# Designing a minibinder for SdhE

How can a small helical protein grip a surface where greasy side chains lie among charged ones? It must cover the nonpolar patches while offering partners to the polar groups it takes out of water. That is the problem posed by this site on the FAD assembly factor SdhE from Rhodospirillales. All structures and binding outcomes here come from computation, and none has been measured.

Target sequence: MDAKRKRLLFHCTHMGMKENDVIFGDFAQAHLMDLSDQQVEALEVLLKNNDLDLFKWVMGKAPVPPEWDTDLMKRLQTFALEAKDA

Starting binder, 71 residues: QIQLSRRARFALRLIRRILRELREREERERREGREESEEERRYRRRSEEAIRILREVFLEFYREDLARALA

Co-folded model of the target and the binder:
């Protein structure tokens, strides 16, 4: 696993909210190797958003702003809603 | 028996996951025979706060599920 993906994994597991550590950490563990380099960079940019906003968007508690309503966000939402218990 | 929405089930799965991880940490600490460290206390507090938020989120989704069922 390359340095870029290692940094992304660390980021996804060290967020500001425990909920997001689990959600984004599980997503990264499952999909990190099948994301393109562009998608890796897009996820790093997405993670700069406020933790509560990220949580609400992925949970479906608030609408996703158009600028963040990307294929990547849709993958996160699908992953969250279809994830099995760990 | 009420059928929970996917979002309500997801909130419960997160709660269960966080509780399981917290229990596993506490058992490890007990086996090692030491008192909770400051890091472990912080971890527990973050976990409890997450569960509190997730319970509120679950209840909102569950309330929506009930409203739909009664309409």
């Amino acid at each position: 696993m390359d340095a870029k993906r290692k940094r992304l994994l660390f980021h996804c597991t060290h967020m500001g909210m425990k909920e997001n550590d689990v959600i984004f950490g599980d997503f990264a563990q499952a999909h990190l190797m099948d994301l393109s380099d562009q998608q890796v960079e897009a996820l790093e940019v997405l993670l700069k958003n406020n933790d509560l906003d990220l949580f609400k968007w992925v949970m479906g508690k608030a609408p996703v702003p158009p600028e963040w309503d990307t294929d990547l966000m849709k993958r996160l939402q699908t992953f969250a809603l279809e994830a099995k218990d760990a | 028996q009420i059928q929970l929405s996917r979002r309500a089930r997801f909130a419960l799965r997160l709660i269960r996951r966080i509780l399981r991880e917290l229990r596993e940490r506490e058992e490890r600490e007990r086996r090692e025979g030491r008192e909770e460290s400051e890091e472990e206390r912080r971890y527990r507090r973050r976990s409890e706060e997450a569960i509190r938020i997730l319970r509120e989120v679950f209840l909102e989704f569950y309330r929506e599920d009930l409203a739909r069922a009664l309409a």

Each design makes one change to the binder and is compared with the best design so far, initially the starting binder.

## 1. Arg46Lys

Arg46, on the binder's second helix, hydrogen-bonds to the backbone of target Met15 and forms a salt bridge with target Asp21. What is your best estimate: does lysine strengthen, weaken or preserve binding?

Prediction: It weakens it greatly. Lysine bonds to the backbone of target Gly16 but loses the salt bridge. Arginine's broad guanidinium group probably serves two partners better than a single amine can.

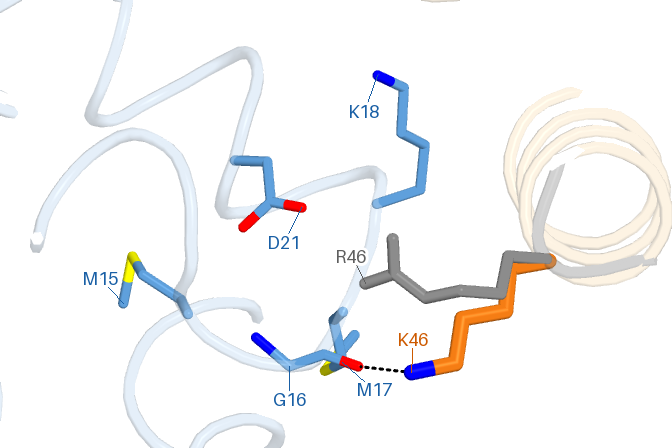
Arg46Lys near target Met15, Gly16 and Asp21, with the old side chain gray, the new one orange and target residues blue. In every panel, a dashed line is a polar contact in that particular model; a bond that most other predictions lack is treated as absent in the text.

## 2. Arg7Tyr

Arg7, on the first helix, hydrogen-bonds to the backbone of target Gly60 and rests against target Leu81. Is predicted binding lost with tyrosine?

Prediction: Yes, binding declines. The ring lies against target Met59, Gly60 and Leu81, but this packing apparently cannot repay the lost hydrogen bond.

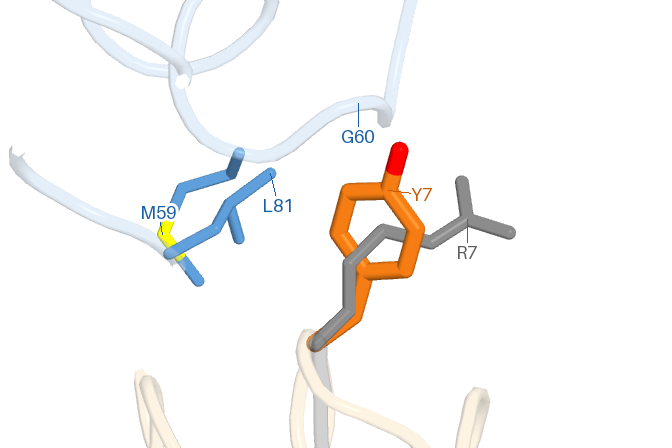
Arg7Tyr beside target Met59, Gly60 and Leu81.

## 3. Glu21Ile

Glu21, on the first helix, forms a salt bridge with target Lys18. How does predicted affinity respond to isoleucine?

Prediction: It falls steeply, and no reliable bound arrangement emerges. A hydrocarbon side chain presumably leaves the lysine's charge unanswered.

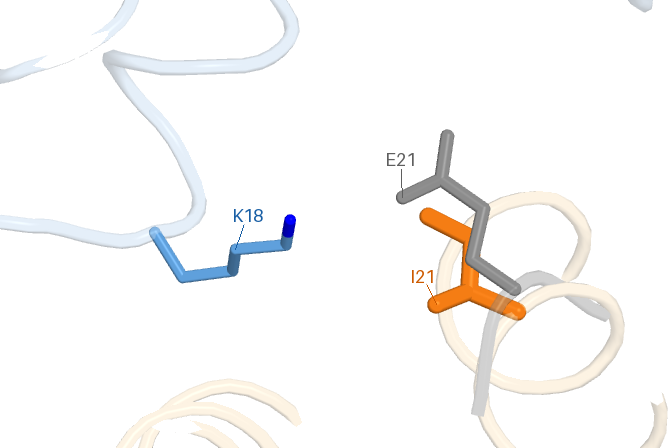
Glu21Ile near target Lys18, with the variant laid onto the earlier pose.

## 4. Phe61Trp

Phe61, on the second helix, leans on target Lys61. Suppose tryptophan were present. Would we expect a poorer binder?

Prediction: Yes, a much poorer one, with no trustworthy placement on the target. The larger ring may not fit, though there are no contacts to confirm this.

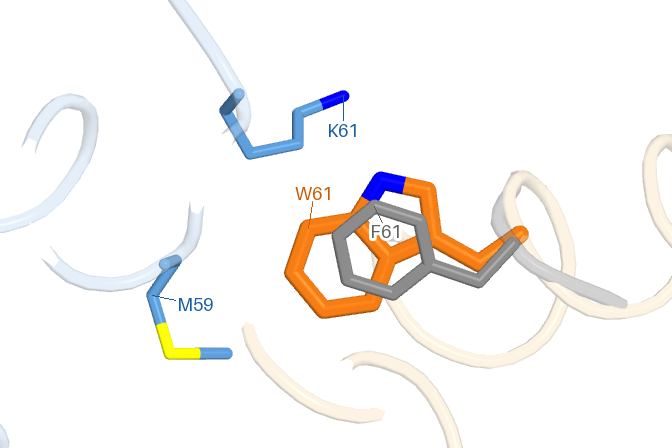
Phe61Trp near target Met59 and Lys61, overlaid on the earlier pose.

## 5. Glu21Asn

Return to Glu21 and its salt bridge with target Lys18. Is asparagine predicted to be deleterious?

Prediction: Yes, severely, and the binding geometry is uncertain. Asparagine is polar but short and neutral, so polarity alone seems insufficient.

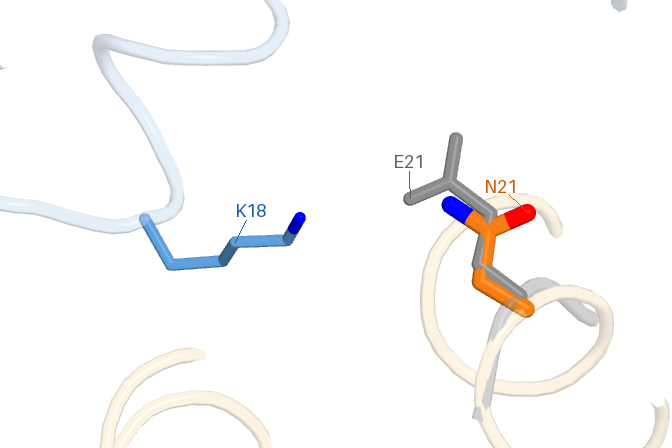
Glu21Asn near target Lys18, overlaid on the earlier pose.

## 6. Arg6Asp

Arg6, on the first helix, only grazes target Leu81 and Glu82. By your estimate, does aspartate strengthen, weaken or preserve binding?

Prediction: It weakens it sharply. Asp6 touches target Leu81, while binder Arg13 loses its salt bridge to target Asp85. A negative charge is probably unwelcome beside this acidic stretch.

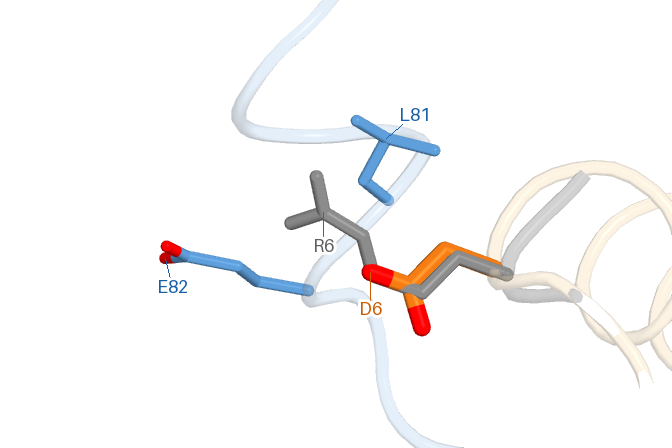
Arg6Asp beside target Leu81 and Glu82.

## 7. Ile18Val

Ile18, on the first helix, sits against target Lys18. Is predicted binding lost when valine takes away one carbon?

Prediction: No, it is gained. The binder shifts, and Val18 meets both Lys18 and Glu19 of the target. Binder Glu21 now also packs against Lys18, and binder Tyr43 against target Gly16 and Met17. Some contacts go, including binder Arg7's bond to target Gly60. The smaller side chain may let the helices settle more snugly around Lys18. This becomes the best design so far, and Val18 is carried forward.

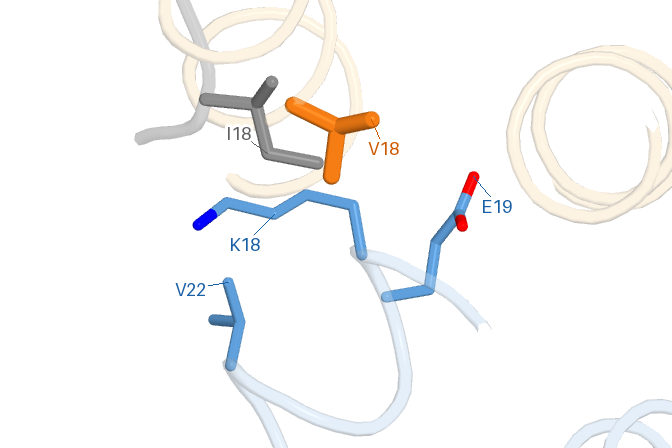
Ile18Val beside target Lys18, Glu19 and Val22.

## 8. Glu21Gln

Glu21 now lies along target Lys18 as well as pairing with its charge. What happens to predicted affinity with glutamine?

Prediction: It falls a long way. Gln21 hydrogen-bonds to Lys18, but the binder moves, giving up the packing that Val18 and Tyr43 had gained. Glutamine has glutamate's length, so together with isoleucine and asparagine it suggests that the charge is what matters.

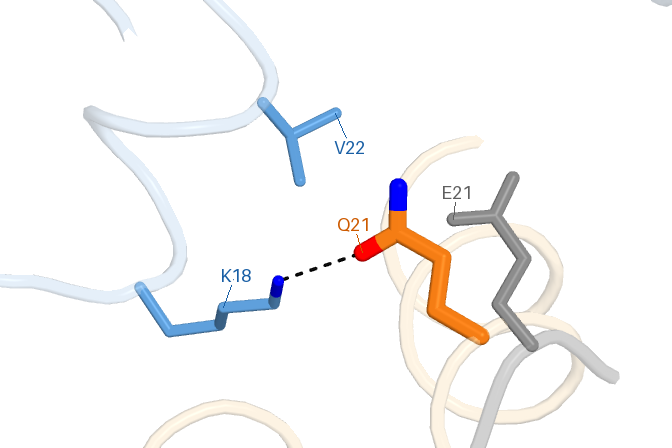
Glu21Gln near target Lys18 and Val22, with the old binder laid onto the new pose.

## 9. Arg6Ile

Arg6 now brushes the target from Leu81 to Lys84. With isoleucine here, would we expect a poorer binder?

Prediction: Yes, a poorer one. Ile6 rests on target Glu82 but cannot complement its charge. Like aspartate, it suggests that arginine's positive charge helps even with little direct contact.

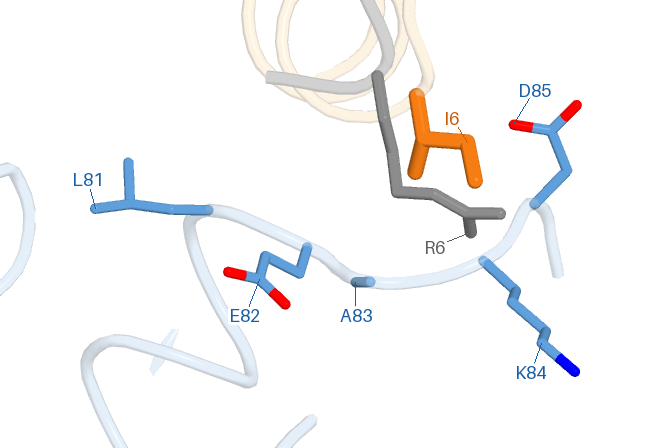
Arg6Ile beside the target stretch from Leu81 to Asp85.

## 10. Glu60Tyr

Glu60, on the second helix, forms a salt bridge with target Lys61. Is tyrosine deleterious to modelled binding?

Prediction: Yes, strongly. The ring packs against Lys61 and the binder shifts, gaining contacts through Arg6, Arg7 and Phe10 but losing others through Val18, Glu21 and Tyr43. Packing seems a poor substitute for the charge pair.

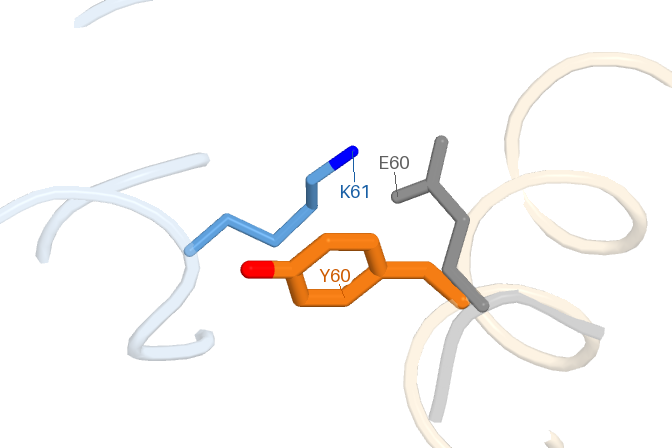
Glu60Tyr near target Lys61, with the old binder laid onto the new pose.

## 11. Tyr43Phe

Tyr43, on the second helix, nestles against target Gly16, Met17, Lys18 and Asp21, hydrogen-bonding to Asp21 and the Lys18 backbone. Would you estimate that phenylalanine strengthens, weakens or preserves binding?

Prediction: It weakens it drastically, leaving no dependable model of the complex. Only the hydroxyl is removed, so its hydrogen bonds probably anchor this region.

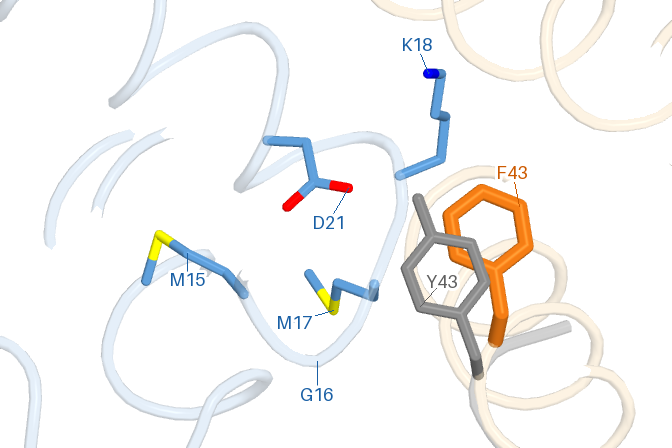
Tyr43Phe near target Gly16, Met17, Lys18 and Asp21, overlaid on the earlier pose.

## 12. Phe10Trp

Phe10, on the first helix, contacts target Met59 and Ala80. Is predicted binding lost with tryptophan?

Prediction: Yes, it declines. Trp10 keeps both partners, and some packing appears elsewhere, but binder Glu56 loses its salt bridge to target Lys61 and binder Phe61 leaves target Leu81. The extra bulk may disturb the neighboring fit.

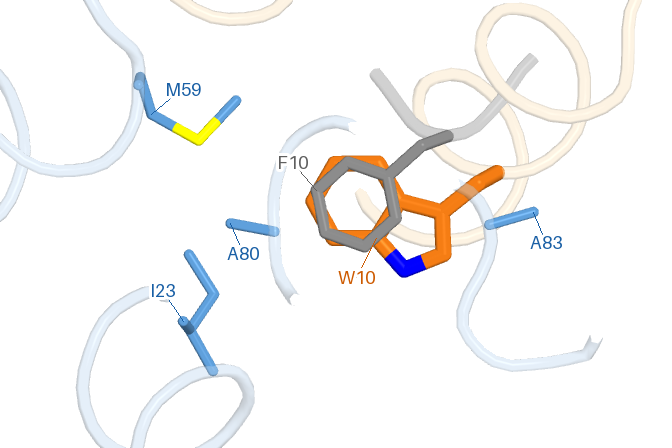
Phe10Trp among target Ile23, Met59, Ala80 and Ala83.

## 13. Glu60Lys

Consider again Glu60, paired with target Lys61. How does predicted affinity respond to reversing the charge?

Prediction: It drops steeply. Lys60 finds no lasting contact with the target, and like charges probably repel. Both replacements point to a need for an acid here.

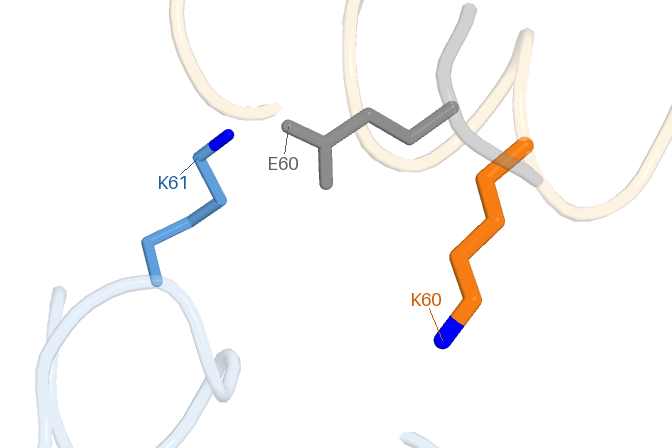
Glu60Lys near target Lys61.

## 14. Glu49Pro

Glu49, within the second helix, touches target Leu52. Suppose it were proline. Would the modelled binder be poorer?

Prediction: Yes, far poorer, with no convincing bound position. Proline lacks the backbone NH that a helix uses for hydrogen bonding, so it likely distorts the helix carrying Tyr43 and Arg46.

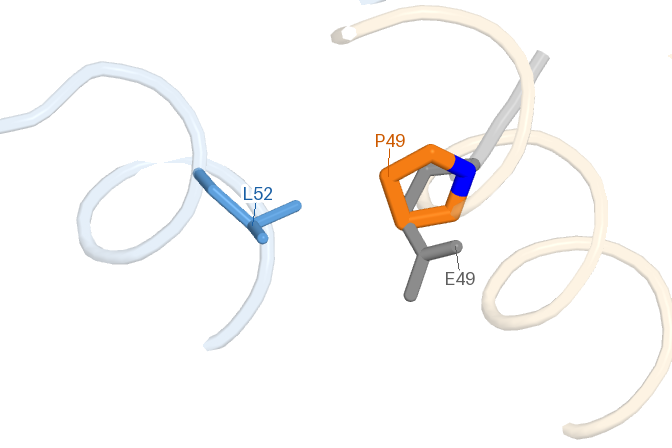
Glu49Pro beside target Leu52.

## 15. Phe10Ala

Phe10 lies against target Met59 and Ala80. Is cutting it back to alanine predicted to be deleterious?

Prediction: No, it is advantageous. Ala10 touches target Leu81 instead. The contacts alone do not explain the gain, but tryptophan's opposite result suggests that space is tight here. This is now the best design so far, carrying both Ala10 and Val18.

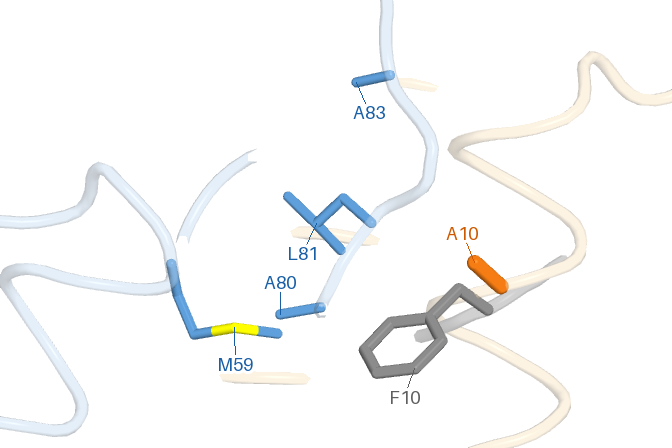
Phe10Ala among target Met59, Ala80, Leu81 and Ala83.

## 16. Arg46Lys

In this background, Arg46 hydrogen-bonds to the backbone of target Gly16 and packs against target Met17. By your estimate, does lysine now strengthen, weaken or preserve binding?

Prediction: It again weakens it greatly. Lys46 leaves that loop for a salt bridge with target Asp51, and binder Leu22 loses touch with target Lys18. In both backgrounds, arginine's shape and bonding seem to matter beyond its charge.

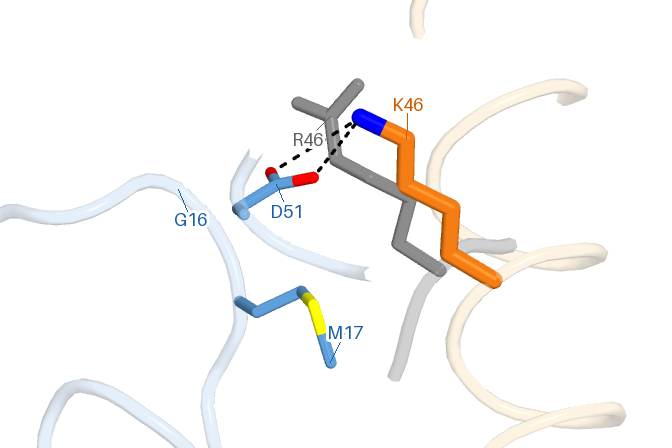
Arg46Lys near target Gly16, Met17 and Asp51.

## 17. Arg41Gln

Arg41, on the second helix, has no persistent contact with the target. Is predicted binding lost with glutamine?

Prediction: No, it is about preserved. Gln41 also stays clear of the target, which probably explains the tolerance. The change is not carried forward.

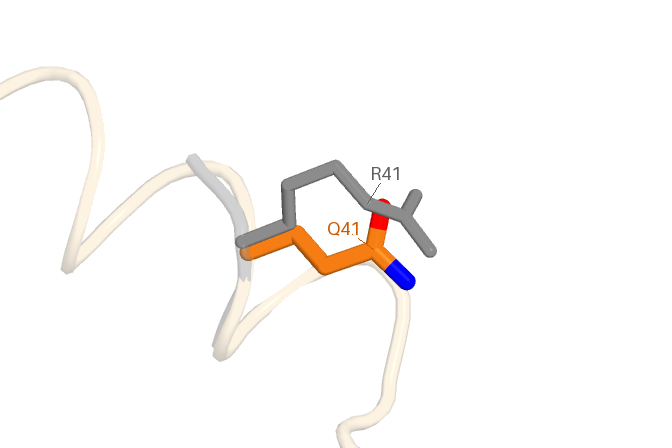
Arg41Gln, with no target residue close enough to draw.

## 18. Tyr43Arg

Tyr43 still packs against target Gly16, Met17, Lys18 and Asp21, with hydrogen bonds to the latter two. What does arginine do to predicted affinity?

Prediction: It lowers it sharply. Arg43 only skims target Gly16, and binder Val18, Leu22 and Ser47 lose contacts with target Lys18. Taken with phenylalanine, this suggests the position needs ring and hydroxyl together.

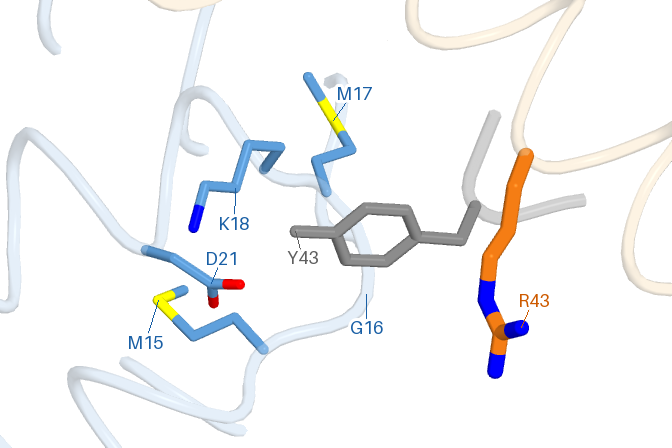
Tyr43Arg near target Gly16, Met17, Lys18 and Asp21.

## What does this target want from a binder?

The best design overall is design 15, combining Ile18Val and Phe10Ala. It is predicted to bind far better than the starting binder, and its interface is modelled with confidence.

Final sequence: QIQLSRRARAALRLIRRVLRELREREERERREGREESEEERRYRRRSEEAIRILREVFLEFYREDLARALA

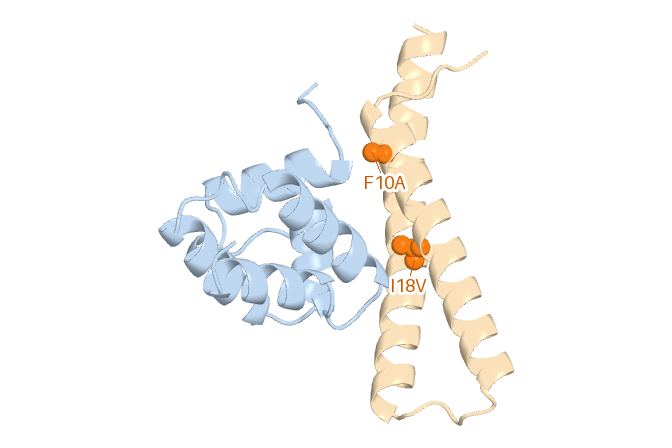
The final complex, with the target pale blue, the binder pale orange and the side chains that differ from the start as orange spheres.

The predictions favor a precise grip on the target from Gly16 to Asp21. On the binder, that means tyrosine at 43 for packing and hydrogen bonds, arginine at 46 for the loop backbone, and glutamate at 21 for the charge of target Lys18. Farther out, they favor glutamate at 60 opposite target Lys61, and arginines at 6 and 7, which in the final model bond to target Glu82 and the Lys84 backbone.

Between these anchors, modest nonpolar side chains are preferred: alanine at 10 and valine at 18. Binder Leu14, against target Val22 and Ile23, and binder Ala50, Ile53 and Leu54, against target Phe55, supply further packing, though none is varied here.

The predictions discourage tryptophan at 10 or 61, proline within the second helix, and trading a salt bridge or hydrogen bond for packing. Even a close chemical relative can be costly at the polar anchors, whereas trimming a nonpolar side chain can improve the modelled fit.